The target was small ribosomal subunit protein uS5 from Candidatus Vidania fulgoroideae.

Target sequence: MKEILFHRRTSFVRKGGRNFKYCVFSVIHKNTQLCLGQGKSKNFTEAINKSFKYKKHNLIKPQVKHQTIPKKLESKICKTKLKFKPCLQSHGLIANNIIRNILKNTQIKNIYSEIIGSKNTINVIKATFKILKQIHAK

Starting minibinder sequence: DRALRRALREEREQLREDRREYLEFLRMLRREAEEAGYSEEAIRDEINLVRQLWRRYEEESRNYIEELRELIREARAAQ

All structures and binding outcomes here are a model's predictions, and none was measured in an assay.

## Design 1

The binder mutations were E11Y/L49W/Y57T/Y64M. E11 formed a salt bridge with target R100, L49 grazed target F44 and I48, and Y57 lay against target N97. Y64 rested on target R100 and hydrogen-bonded to the backbone of target A95.

Computed binding went down sharply, leaving the starting design as the running best. The binder could not be placed reliably. Removing both a charge and an aromatic ring beside target R100 may have mattered, but no mutation could be singled out.

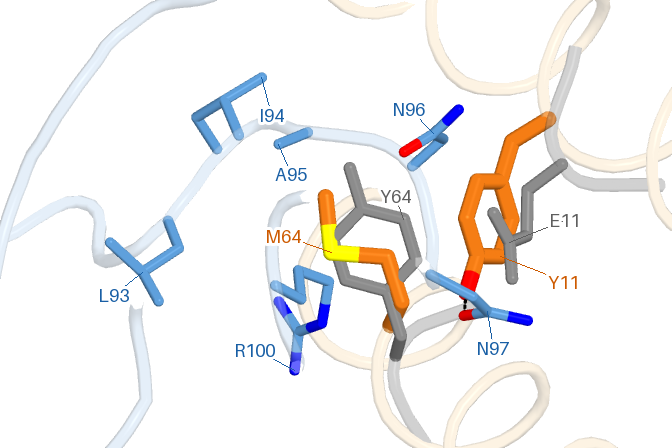
Binder mutations Y64M and E11Y near target A95, N97 and R100, with old side chains gray, new ones orange and target residues blue. Each close-up shows one of several predicted models, with close polar atoms joined by dashes; some don't hold up in repeat predictions, and the text doesn't count them.

## Design 2

E11W alone put a bulky aromatic in place of the first-helix glutamate that paired with target R100.

Computed binding fell steeply, and the mutation was dropped. The predicted placement was again uncertain. Tryptophan cannot offset arginine's positive charge, so the missing salt bridge was a likely cause, though size may also have contributed.

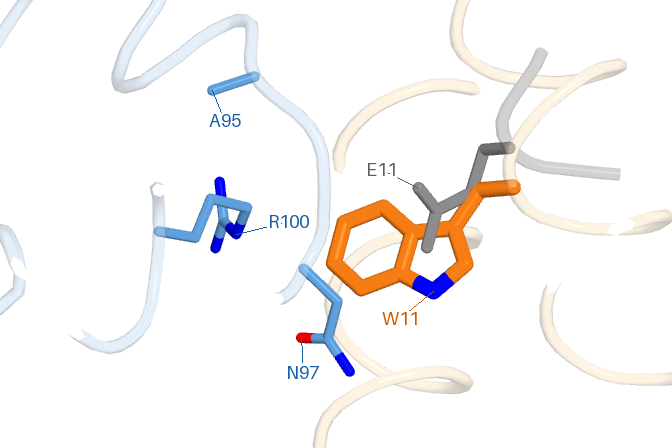
E11W with target A95, N97 and R100.

## Design 3

E32D shortened a first-helix acid that formed a salt bridge with target R9.

Computed binding went up, and this became the running best. D32 kept the salt bridge, hydrogen-bonded to target Y22 and nestled against target R9, F20 and Y22. Binder L29 also reached target F44, and binder E46 gained hydrogen bonds to target T45. The shorter side chain probably positioned its carboxylate to serve both arginine and tyrosine.

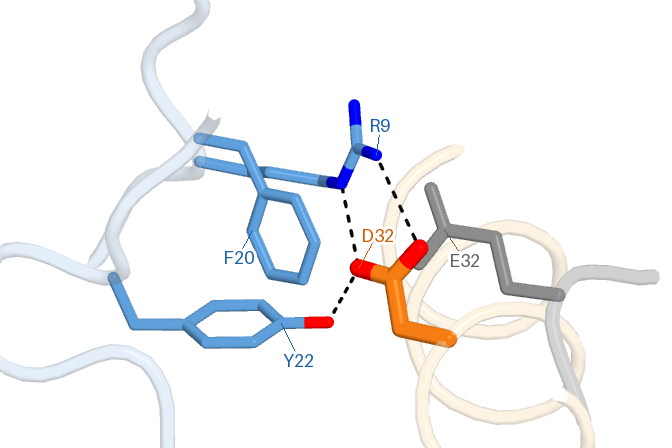
E32D with target R9, F20 and Y22.

## Design 4

This design carried E11D/E46D/Y64P/L71W. E11 paired with target R100, while E46 touched target F44 and hydrogen-bonded to T45. Y64 contacted target R100 and the A95 backbone, and L71 leaned on target H91.

There was a large drop in computed binding, so none was kept. No trustworthy pose emerged. Proline could have disrupted the second helix, and the shorter acids may have fallen short of their partners.

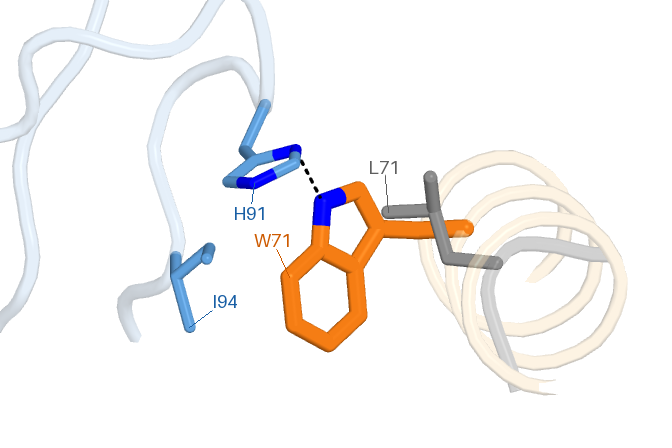
L71W with target H91 and I94.

## Design 5

The mutations were A3I/A33M/E60S/Y64F. A3 only brushed target I94, and A33 had no lasting contact. E60 hydrogen-bonded to target N97 and paired with R100, while Y64 lay on target R100 and bonded to the A95 backbone.

Computed binding rose, and all four joined E32D in the running best. I3 reached target Y112, S60 hydrogen-bonded to target N97 and R100, and F64 covered target I94 and R100. M33 stayed clear of the target. Binder Y57 gained a backbone hydrogen bond with target N97, while binder L29 left target F44. Added nonpolar packing plausibly helped, but the credit belonged to the set.

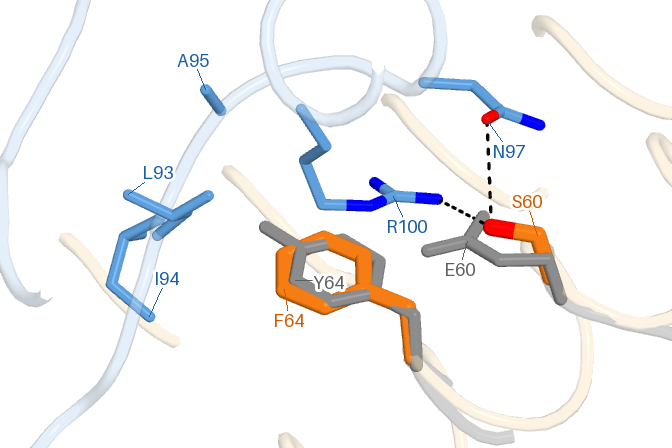
Y64F and E60S with target I94, A95, N97 and R100.

## Design 6

D18L replaced a first-helix aspartate that had no consistent contact with the target.

Computed binding went down, and D18 stayed. The leucine only skimmed target F6, and binder S60 added a backbone hydrogen bond with target R100. These contacts did not explain the decline, although a poorly buried leucine may have been unfavorable.

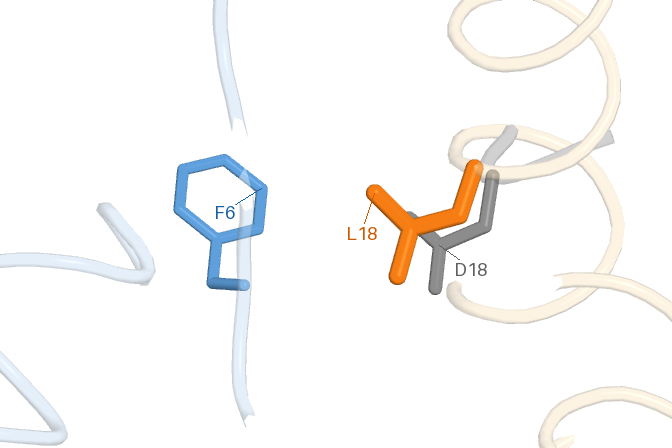
D18L with target F6.

## Design 7

L4K put a charge near the binder's N-terminus, where L4 sat against target I94.

Computed binding held about level, and the running best kept its leucine. K4 lay against target H91 instead. Lysine's long aliphatic stem may have supplied comparable packing.

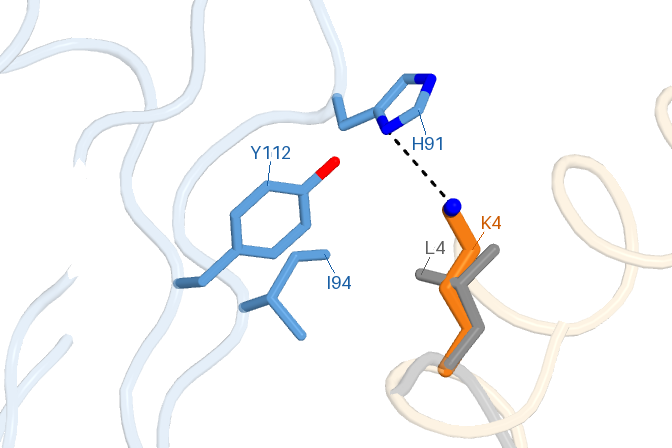
L4K with target H91, I94 and Y112.

## Design 8

S61E enlarged a second-helix serine that made only glancing contact with target N97 and R100.

Computed binding went down a long way, and the mutation was discarded. E61 hydrogen-bonded to target N97 and formed a salt bridge with R100. However, the hydrogen bonds from binder Y57 to target N97 and from binder S60 to target R100 disappeared. The glutamate seemed to compete with an existing network, costing more than it added.

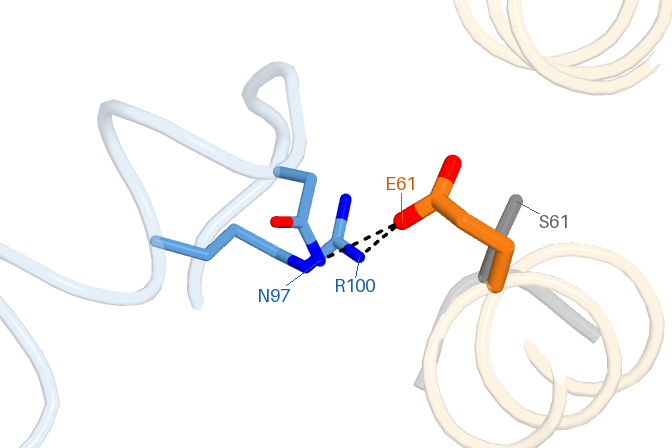
S61E with target N97 and R100.

## Design 9

M28L exchanged the first-helix methionine lying along target R9 for a branched side chain.

Computed binding was essentially unchanged, so M28 remained. Leucine touched the same arginine, suggesting that either nonpolar residue could cover its aliphatic portion.

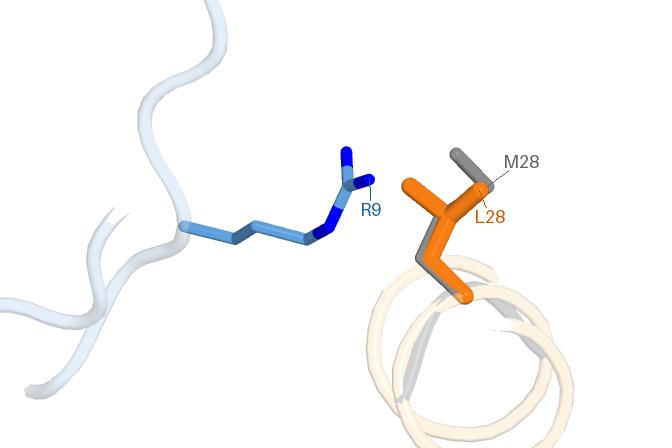
M28L with target R9.

## Design 10

E11A/L29V/F64M/L68V altered both helices. E11 paired with target R100, L29 rested on target Y22, F64 covered target I94 and R100, and L68 grazed target I94.

Computed binding dropped heavily, and the running best stood. A11 made no stable contact and M64 retained only target R100, while the valines contacted the same residues as the leucines had. Binder I3 also lost target Y112. Binder E67 picked up a salt bridge with target R100, but this apparently could not make up for the loss of E11 and the thinner packing.

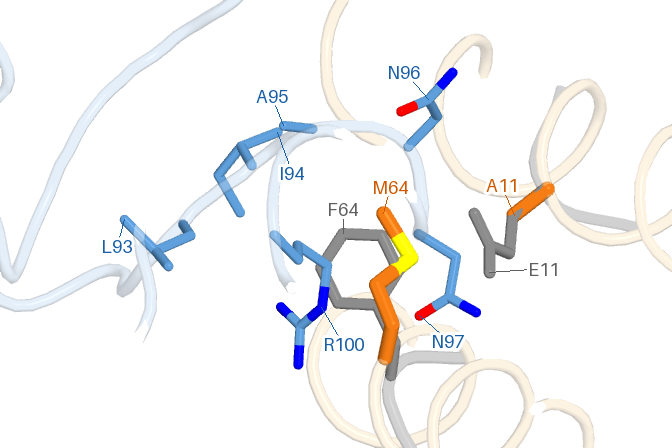
F64M and E11A with target I94, N97 and R100.

## Design 11

L49K changed a second-helix leucine that lightly touched target F44 and I48.

Computed binding stayed about the same, and the mutation was not carried forward. K49 hydrogen-bonded to target T45. The leucine had probably been too loosely buried for a polar replacement to cost much.

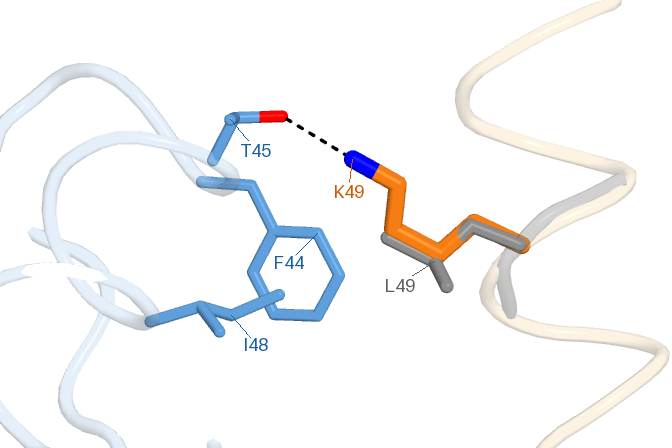
L49K with target F44, T45 and I48.

## Design 12

E46Y/L49G/L53Q/L71A all fell in the second helix. E46 hydrogen-bonded to target T45, L49 brushed target F44 and I48, L53 met target I4, and L71 met target H91.

The result was a large fall in computed binding, and the set was dropped. Y46 still bonded to target T45 and Q53 still touched target I4, but G49 and A71 no longer reached the target. Binder S60 lost its bond to target R100. Removing three leucines likely weakened nonpolar packing, and glycine may have loosened the helix.

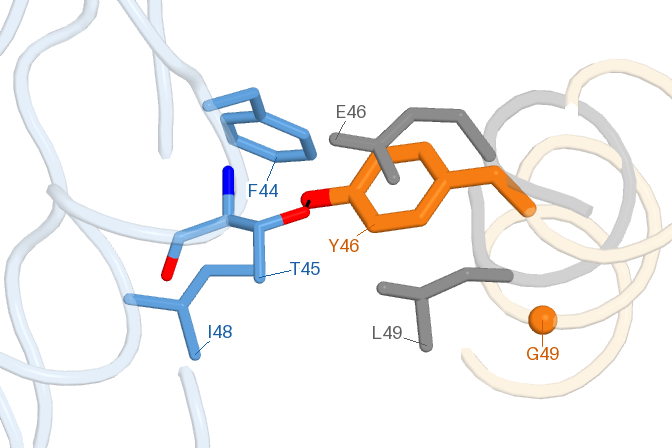
E46Y and L49G with target F44, T45 and I48.

## Design 13

The mutations were F25Q/E46Q/L49I/F64M. F25 spread across target H7, R8, R9, Y22 and F44, and E46 hydrogen-bonded to target T45. L49 skimmed target F44 and I48, while F64 lay on target I94 and R100.

Computed binding went down markedly, so the running best was retained. Q25 only grazed target H7, and Q46 traded its hydrogen bond for contact with target F44. I49 remained peripheral, and M64 kept the phenylalanine's partners. A polar residue on the broad patch under position 25 was a plausible cause, though this was not isolated.

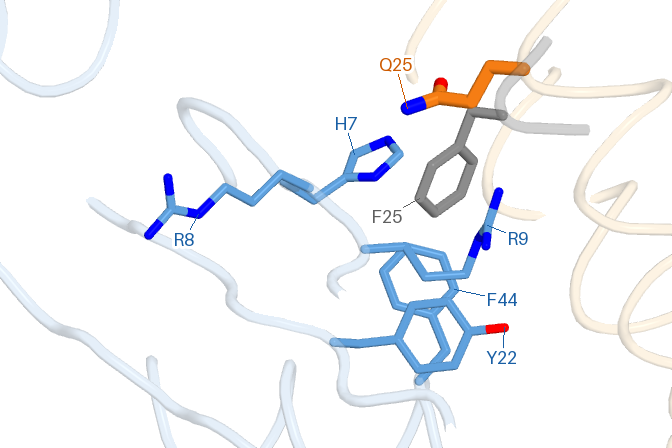
F25Q with target H7, R8, R9, Y22 and F44.

## Design 14

This design combined E11Q/F25W/Y57R/F64Y. E11 paired with target R100, and F25 covered target H7, R8, R9, Y22 and F44. Y57 lay against target N97 with a backbone hydrogen bond, and F64 contacted target I94 and R100.

Computed binding fell far below the running best, and nothing was kept. Q11 hydrogen-bonded to target N97 and R100, W25 lost target F44, and R57 scarcely reached target N97 and I98. Y64 regained the bond to the backbone of target A95, but binder D32 and S60 lost theirs to target Y22 and N97, respectively. Removing an acid and adding a base near target R100 may have been costly.

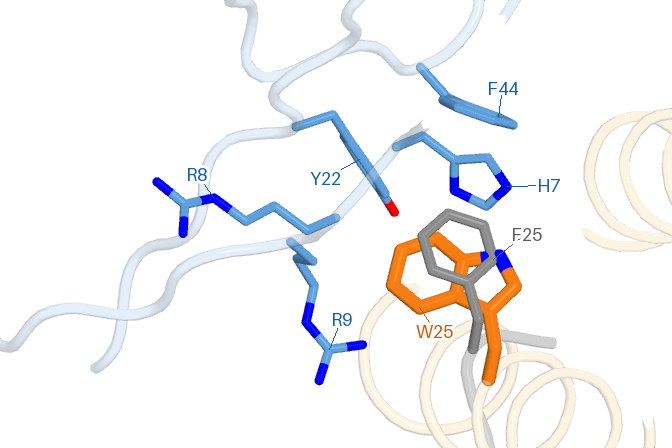
F25W with target H7, R8, R9, Y22 and F44.

## Design 15

F25M alone replaced the ring resting on target H7, R8, R9, Y22 and F44 with a flexible nonpolar chain.

Computed binding showed no real change, and F25 was retained. M25 kept only target H7. Binder L29 shifted from target Y22 to R9, binder D32 reached target R18, and binder M33 reached target F20. Binder M28 left target R9, and the salt bridge from binder E10 to target K119 disappeared. The new contacts may have compensated, so the ring appeared dispensable.

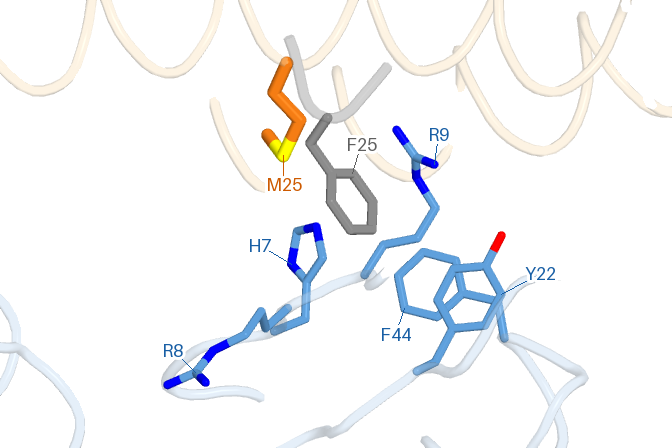
F25M with target H7, R8, R9, Y22 and F44.

## Design 16

E11Q alone swapped the glutamate paired with target R100 for a neutral residue of nearly the same shape.

Computed binding went down sharply, and E11 stayed. Q11 hydrogen-bonded to target N97, while binder Y57 and S60 lost their bonds to target N97 and R100, respectively. Binder E67 paired with the arginine instead, without rescuing the design. This pointed to the charge at position 11 as an organizer of the surrounding network.

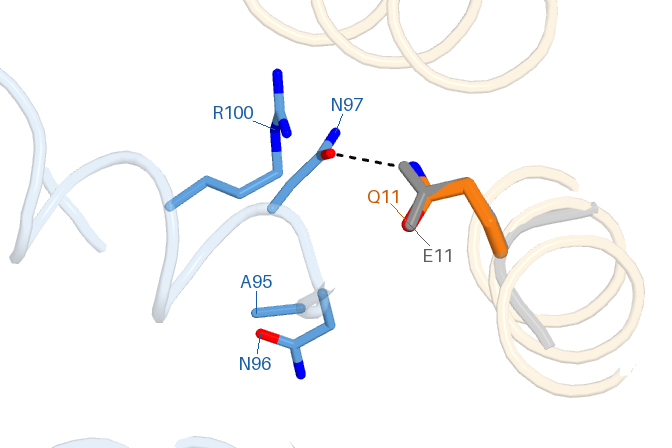
E11Q with target N96, N97 and R100.

## Design 17

The mutations were R6E/S39D/S60E/F64M. R6 formed a salt bridge with target E114, and S39, in the loop, had no persistent contact. S60 hydrogen-bonded to target N97 and R100, and F64 covered target I94 and R100.

Computed binding decreased greatly, and the set was rejected. Neither E6 nor D39 engaged the target, while M64 kept the same partners. E60 bonded to target N101 and K104 but sat close to the like charge of target E3. Reversing the charge opposite target E114 likely hurt, though the other mutations could have shared the blame.

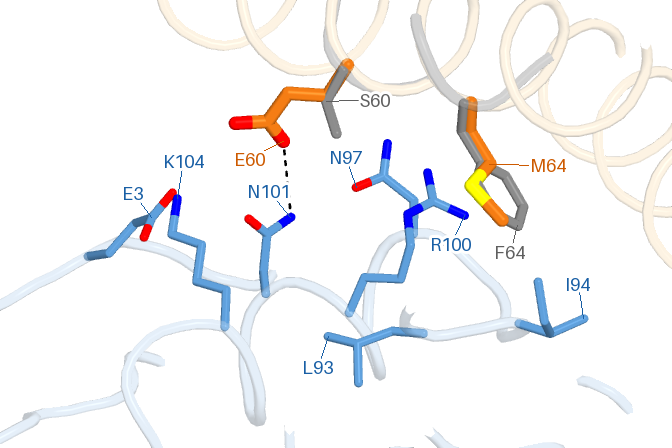
F64M and S60E with target E3, I94, R100, N101 and K104.

## The best design

Design 5 was the best overall, carrying A3I/E32D/A33M/E60S/Y64F. Its computed binding was far above that of the starting design, and its interface was confidently predicted.

Final sequence: DRILRRALREEREQLREDRREYLEFLRMLRRDMEEAGYSEEAIRDEINLVRQLWRRYEESSRNFIEELRELIREARAAQ

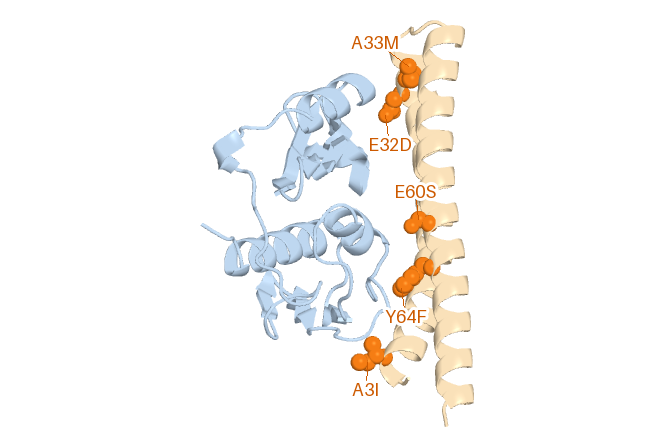
The final complex, with the target pale blue, the binder pale orange and side chains that differ from the start as orange spheres.

## What the predictions favored

The predictions most clearly favored glutamate at binder position 11, facing target R100. Every design that replaced it fared far worse, even with glutamine alone. Around target N97, R100 and I94, the best arrangement used binder Y57, small polar S60 and S61, and aromatic F64. Support for S60 and F64 came only from combined mutations, as did that for binder I3 against target Y112 and binder R6 opposite target E114.

At the other main patch, the predictions preferred aspartate to glutamate at binder position 32, where it engaged both target R9 and Y22. Nonpolar side chains suited its neighbors: phenylalanine or methionine at 25, and methionine or leucine at 28. Binder positions 4 and 49 each tolerated lysine without gain.

The predictions argued against neutralizing binder E11, adding glutamate at 61 or placing leucine at 18. Less certainly, they also disfavored proline or glycine in the second helix and stripping away its leucines together.